User: Which surface of this Hyphomicrobiales acyl-CoA thioesterase does the nanobody cover?

Target: MSGGEGRVWTSEARLRFADLDGLGHVNSLSLAALVEDGRMRIILDMPMTPLSEFMLVSFSMQYLAPAGIEPDVTVTTTLTRVGRSSFTLSHTLEQANTCLARAESVVVHVDKKARKSLPLSEEQLQFLQ

Starting nanobody: DVQLVESGGGLVQPGGSLRLSCAASGRSIKYWATGWFRQAPGKAREFVVAIYGERINYDAVSLEGRFTISRDNAKNTVYLQINSLRPEDTAVYYCASSRHFSFNSRVLQKTMEYWGQGTLVTVSS

A model of the two together, with the target as the first chain:
Amino acid sequence: MSGGEGRVWTSEARLRFADLDGLGHVNSLSLAALVEDGRMRIILDMPMTPLSEFMLVSFSMQYLAPAGIEPDVTVTTTLTRVGRSSFTLSHTLEQANTCLARAESVVVHVDKKARKSLPLSEEQLQFLQ
Amino acid sequence: DVQLVESGGGLVQPGGSLRLSCAASGRSIKYWATGWFRQAPGKAREFVVAIYGERINYDAVSLEGRFTISRDNAKNTVYLQINSLRPEDTAVYYCASSRHFSFNSRVLQKTMEYWGQGTLVTVSS
Repeated sequence: MSGGEGRVWTSEARLRFADLDGLGHVNSLSLAALVEDGRMRIILDMPMTPLSEFMLVSFSMQYLAPAGIEPDVTVTTTLTRVGRSSFTLSHTLEQANTCLARAESVVVHVDKKARKSLPLSEEQLQFLQ
Repeated sequence: DVQLVESGGGLVQPGGSLRLSCAASGRSIKYWATGWFRQAPGKAREFVVAIYGERINYDAVSLEGRFTISRDNAKNTVYLQINSLRPEDTAVYYCASSRHFSFNSRVLQKTMEYWGQGTLVTVSS
């Protein structure tokens, strides 16, 4: 698999005035929430086994430029790595072609009854890849 | 490595119906975004409808209620049912599919990786 060819999901998010700080800039927690929404859209569509649960085990974010209330923010989520029980997502937030932030999420498939990692199922791998 | 072949186009009377098929080969498109686009003579290609998992994205204003998309995973095939056909529906209909997906229908065409050759639908008056 060549670089840059991992599966990509893209959405747009509307910002609210409640997302602004006292200087009129979108606060960092609101930007992280947009990343979370993009991640959850993928997880909610994941084929599930009866024991399946997905847990975020690592999240990092770099803030690169200030965001305004408009235009809408484009959230791009890319699959960058698939392990036996985990996958890694790369996120970018863009507004008017300016990169606002980059983030990374590591998600683990967990047996919700045993509370330990569970290999990704064949259907889950087919979904992700 | 993925090929899409449309079929089911033809000449139809106004008010009639057609079912278009898009058969995919090479890889399963079960979890992919697959959709229909159309291009009338002299016009830009426009989005009609797409399916991604259990989600269906329509061009909501112009096509509501007359176009139904469905998928048969066993046949690796996506269908477009077109009802109550009108002369303005005359166009070449293209199937397109991609692992990549945009929840914004205006950008969905740009995310499509694979395109069929198209099937002509002509609605005579």

Reply: It covers the target's V8 to E12 strand, the loop before it, and helical patches around R41 and E123. The binder's CDR3 pairs with the strand, while CDR1 and CDR2 reach the helices. Numbering is sequential along each chain, without an antibody scheme. All structures and binding effects here are computed, not measured.

User: The first trial is L108K, at a CDR3 leucine with no steady target contact. Is predicted binding better, worse or the same?

Reply: Worse, so the start remains the working design. The lysine finds no partner either. Among small rearrangements, binder S28 loses its hydrogen bond to target Q126, but the cause is unclear.

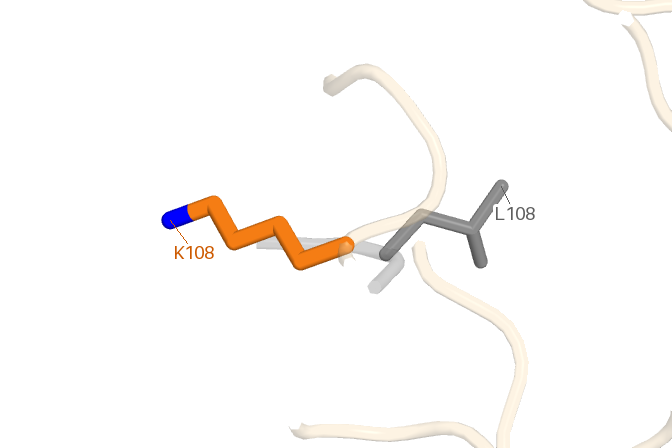
L108K, with no target residue close enough to draw; close-ups show old side chains gray, new ones orange and target residues blue. The close-ups each come from a single predicted structure, whose polar contacts are dashed; the text counts only contacts that most of the models share.

User: In CDR1, S28 hydrogen-bonds to target Q126. In CDR3, F103 pairs with target T10's backbone and packs against S11 and R41. Can S28H+F103Q out-bind the working design?

Reply: No, it is predicted to fall far short, with no reliable pose. Losing the aromatic ring may loosen CDR3, but the two edits cannot be separated.

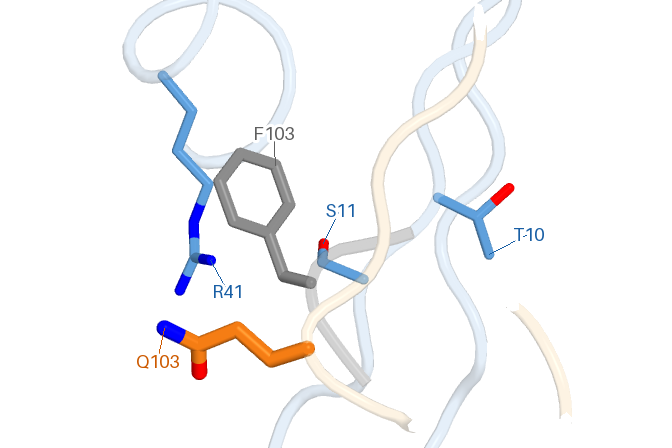
F103Q overlaid on the earlier pose, with target T10, S11 and R41.

User: Judge E54D, at a CDR2 glutamate with no lasting target contact. Does binding drop?

Reply: Yes, predicted binding drops. The shorter aspartate keeps the charge and also stays clear of the target, so contacts do not explain the loss.

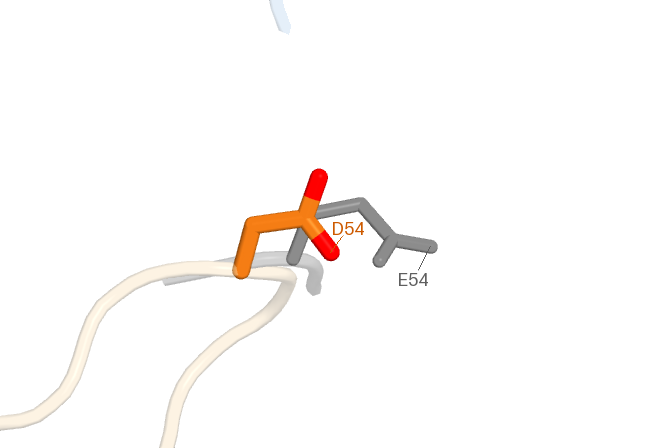
E54D, with no target residue within drawing range.

User: F101Y+F103Y+K110S all lie in CDR3. F101 pairs with the backbone of target V8 and T10 and rests against W9, F103 sits by T10, S11 and R41, and K110 has no steady partner. Better, worse or the same?

Reply: Better in the prediction, and all three edits enter the working design. Both tyrosines keep the backbone pairing. Y101 gives up packing against target W9, while Y103 picks it up and adds hydrogen bonds to D45 and the R41 backbone. S110 makes no steady contact, and binder S28 loses Q126. A ring tipped with a hydroxyl plausibly suits this partly polar spot at 103, though no edit is isolated.

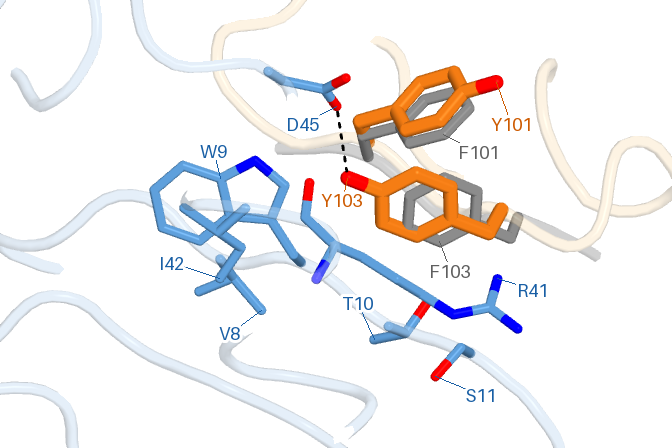
F101Y and F103Y beside target V8 to S11, R41, I42 and D45.

User: CDR2's R55 forms a salt bridge with target D45, and CDR3's R99 lies against target R7, hydrogen-bonding to it through the backbone. Can R55S+R99I out-bind the working design?

Reply: No, it falls far short in the prediction, and no dependable pose emerges. Removing both arginines probably costs the salt bridge and the fit against the loop, in unknown proportions.

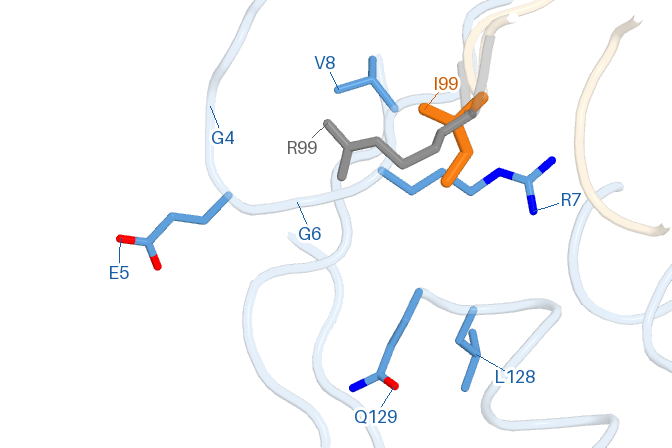
R99I overlaid on the earlier pose, with target G4 to V8, L128 and Q129.

User: Judge H100E. This CDR3 histidine packs against target R7 and V8 and hydrogen-bonds to V8's backbone. Does binding drop?

Reply: Yes, predicted binding drops sharply. The binder docks differently, with E100 against target G83 and R84. A carboxylate probably replaces the ring poorly, since it packs less well and cannot donate a hydrogen bond.

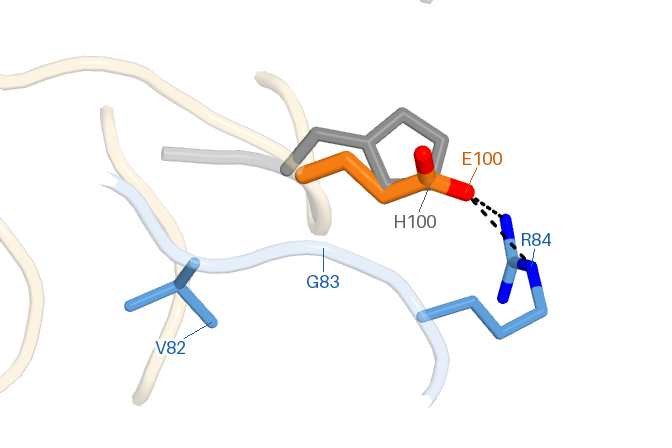
H100E by target V82, G83 and R84, with the old binder overlaid on the new pose.

User: R99G edits the arginine lying against target R7 on its own. Better, worse or the same?

Reply: Far worse, as modelled. Glycine keeps the backbone hydrogen bond to R7 but loses the packing. The pose shifts, and binder H100 loses its R7 packing and V8 hydrogen bond. The arginine side chain seems to help seat this stretch of CDR3.

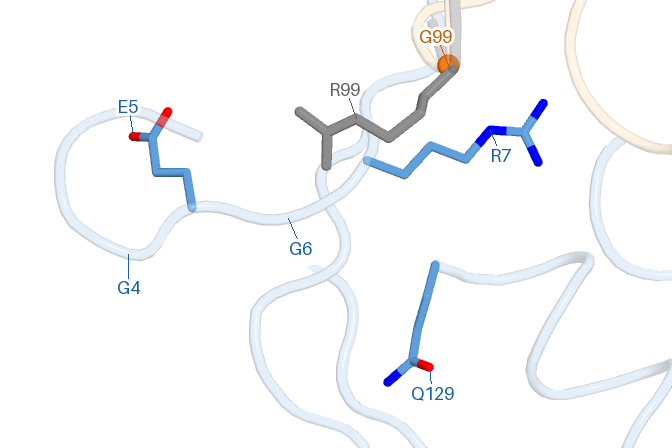
R99G beside target G4 to R7 and Q129.

User: CDR1's Y31 packs against target P47, E123, Q126 and F127, hydrogen-bonding to E123 and, by backbone, R7. CDR2's Y52 hydrogen-bonds to target W9 and D45. Can Y31F+Y52V out-bind the working design?

Reply: No, it is predicted to fall short. F31 keeps the packing and backbone bond but loses the E123 hydrogen bond, and V52 has no steady contact. Binder R99 and Y101 gain contacts with target Q129 and W9, apparently too little to offset the missing tyrosine bonds. Either edit could be responsible.

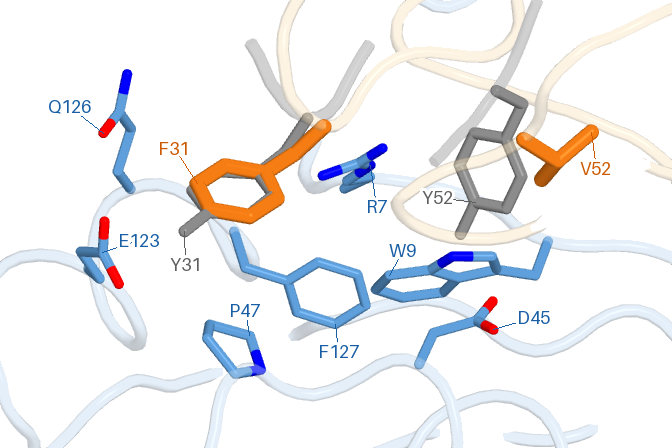
Y31F and Y52V among target R7, W9, D45, P47, E123, Q126 and F127.

User: Judge Y52H, replacing that same partner of target W9 and D45. Does binding drop?

Reply: Yes, steeply in the prediction. Histidine packs against W9 and hydrogen-bonds to target R7, but both original bonds go. The pose shifts, weakening binder H100's contacts with R7 and V8. Like valine, histidine probably lacks the reach of tyrosine's hydroxyl.

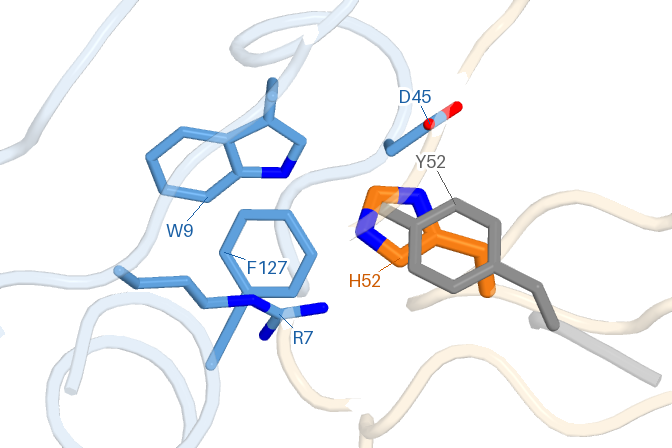
Y52H with target R7, W9, D45 and F127.

User: In CDR3, Y101 pairs with target V8 and T10, while S110 and T111 have no steady contacts. Is Y101F+S110K+T111D better, worse or the same?

Reply: Predicted to be far worse. In a different pose, F101 loses the strand and only grazes target R41. D111 forms a salt bridge with target R14, and K110 forms one with target D72 while sitting near R14's like charge. F101 and K110 were compatible with the starting pose, which casts suspicion on D111 without isolating it.

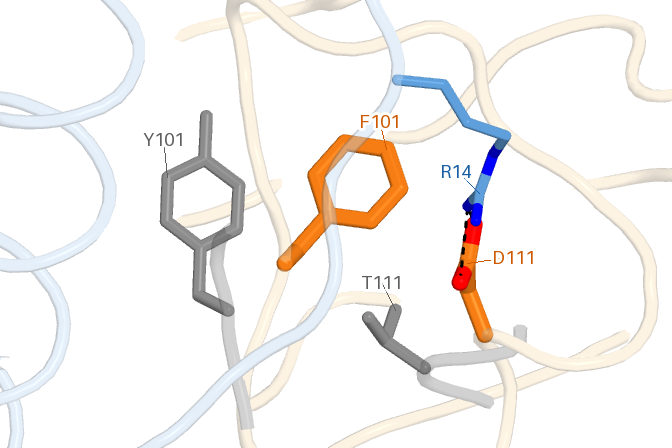
Y101F and T111D with target R14, the old binder overlaid on the new pose.

User: Neither A33 in CDR1 nor S105 in CDR3 steadily touches the target. Can A33L+S105G out-bind the working design?

Reply: Yes, the prediction says it can, and both edits are kept. Neither new residue makes a steady contact. Binder Y52 gains a hydrogen bond to target R7, and binder H100 trades its R7 packing and V8 hydrogen bond for packing against T10. The loops may settle differently, but the contacts give no clear explanation.

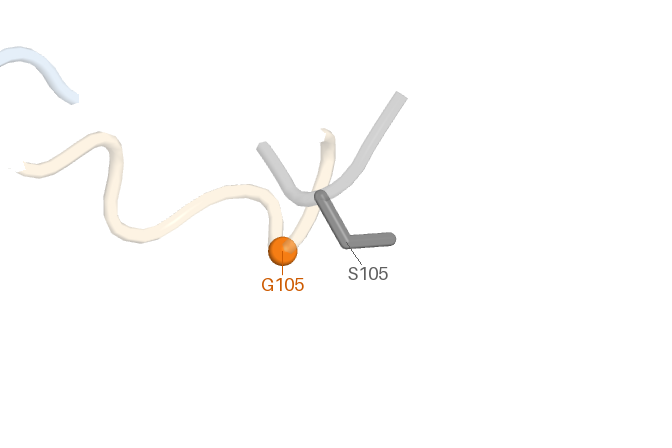
S105G, with no target residue near enough to show.

User: Judge G53L, at a CDR2 glycine without a steady target contact. Does binding drop?

Reply: No, predicted binding climbs, and L53 joins the working design. The leucine packs against target D45, probably filling space that glycine leaves empty.

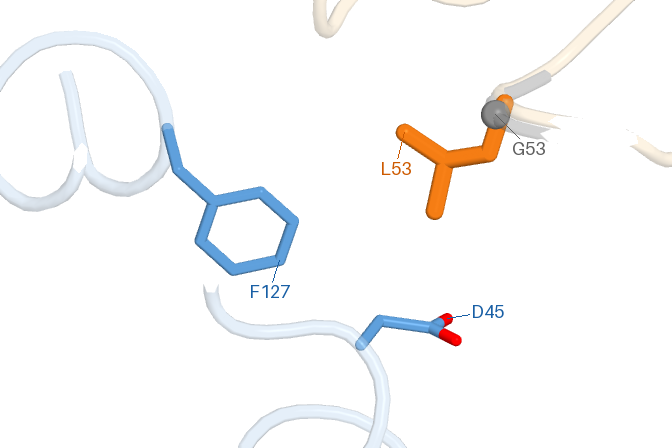
G53L near target D45 and F127.

User: Binder R99 now hydrogen-bonds to target E5's backbone as well as holding R7, and CDR3's S102 hydrogen-bonds to target T10. Is R99N+S102V better, worse or the same?

Reply: Far worse, by prediction. N99 pairs with target V8's backbone but loses E5 and R7, and V102 merely packs against T10. Binder Y52 also loses R7, and H100 loses W9. A shorter side chain at 99 and the missing hydroxyl at 102 could both contribute.

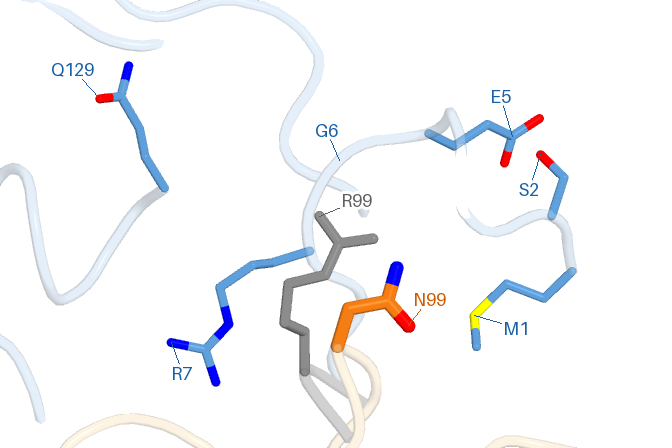
R99N beside target M1, S2, E5 to R7 and Q129.

User: Binder Y103 packs against target W9, S11, R41 and I42, pairs with T10, and hydrogen-bonds to D45 and the R41 backbone. Can Y103T out-bind the working design?

Reply: No, its predicted binding falls short. Threonine keeps the pairing and R41 packing and adds a bond to T10's backbone, but loses the rest, while neighboring contacts reshuffle. It seems too small to span strand and helix as tyrosine does.

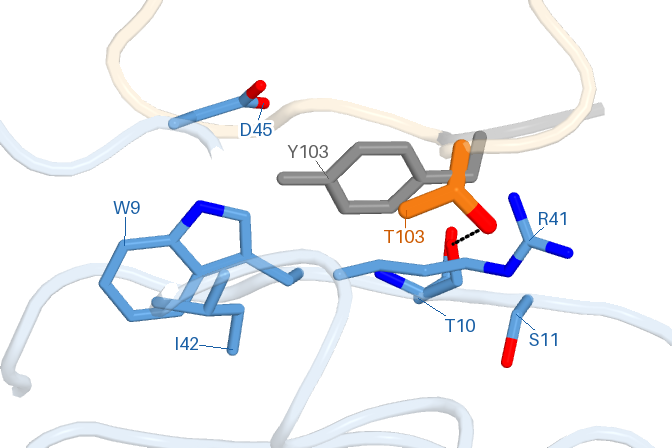
Y103T with target W9 to S11, R41, I42 and D45.

User: Judge R99H, again at the arginine contacting target E5 and R7. Does binding drop?

Reply: Yes, the predicted drop is large. Histidine keeps both R7 contacts and adds backbone pairing with target V8, but loses E5, and binder Y52 loses R7. Packing alone seems insufficient: arginine's length, positive charge or both probably matter, which fits glycine, isoleucine and asparagine too.

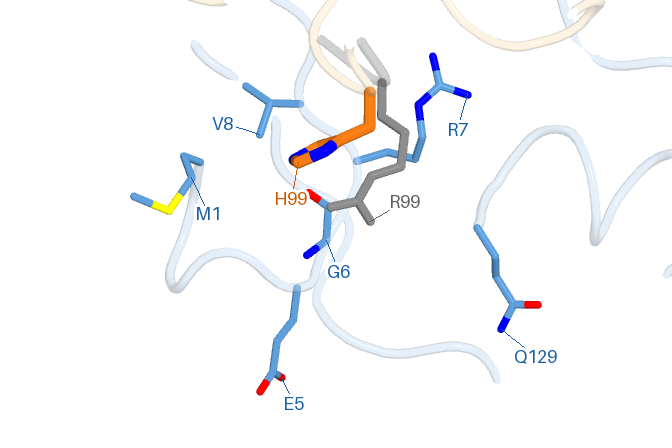
R99H beside target M1, E5 to V8 and Q129.

User: Which design is best overall?

Reply: The one carrying A33L+G53L+F101Y+F103Y+S105G+K110S. It is predicted to bind far better than the start, with a confidently modelled interface.

Final nanobody: DVQLVESGGGLVQPGGSLRLSCAASGRSIKYWLTGWFRQAPGKAREFVVAIYLERINYDAVSLEGRFTISRDNAKNTVYLQINSLRPEDTAVYYCASSRHYSYNGRVLQSTMEYWGQGTLVTVSS

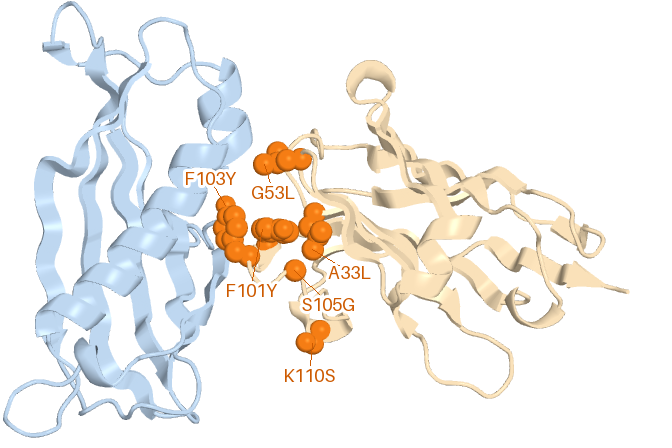
The final complex, target pale blue and binder pale orange, with side chains that differ from the start as orange spheres.

User: What does this target want from a binder?

Reply: The predictions favor a CDR3 that pairs with target V8 and T10 through the backbone of binder positions 101 and 103. They favor arginine at 99 against the target's E5 to R7 loop, histidine at 100 along the strand, and tyrosine at 103 bridging to R41, I42 and D45. In CDR2 they favor tyrosine at 52, hydrogen-bonding to target W9, and leucine at 53 against D45.

The best model also sets binder Y31 against target P47, E123, Q126 and F127, bonds S102 to T10, and forms salt bridges from binder K30, R55 and R106 to target E123, D45 and E12, respectively. None of these binder positions is edited alone, so their individual worth is less certain.

The predictions argue against replacing R99, placing an acid at 100, or shrinking the tyrosines at 52 and 103. Positions away from the target also need care, since L108K and E54D each lower predicted binding without a steady contact of their own.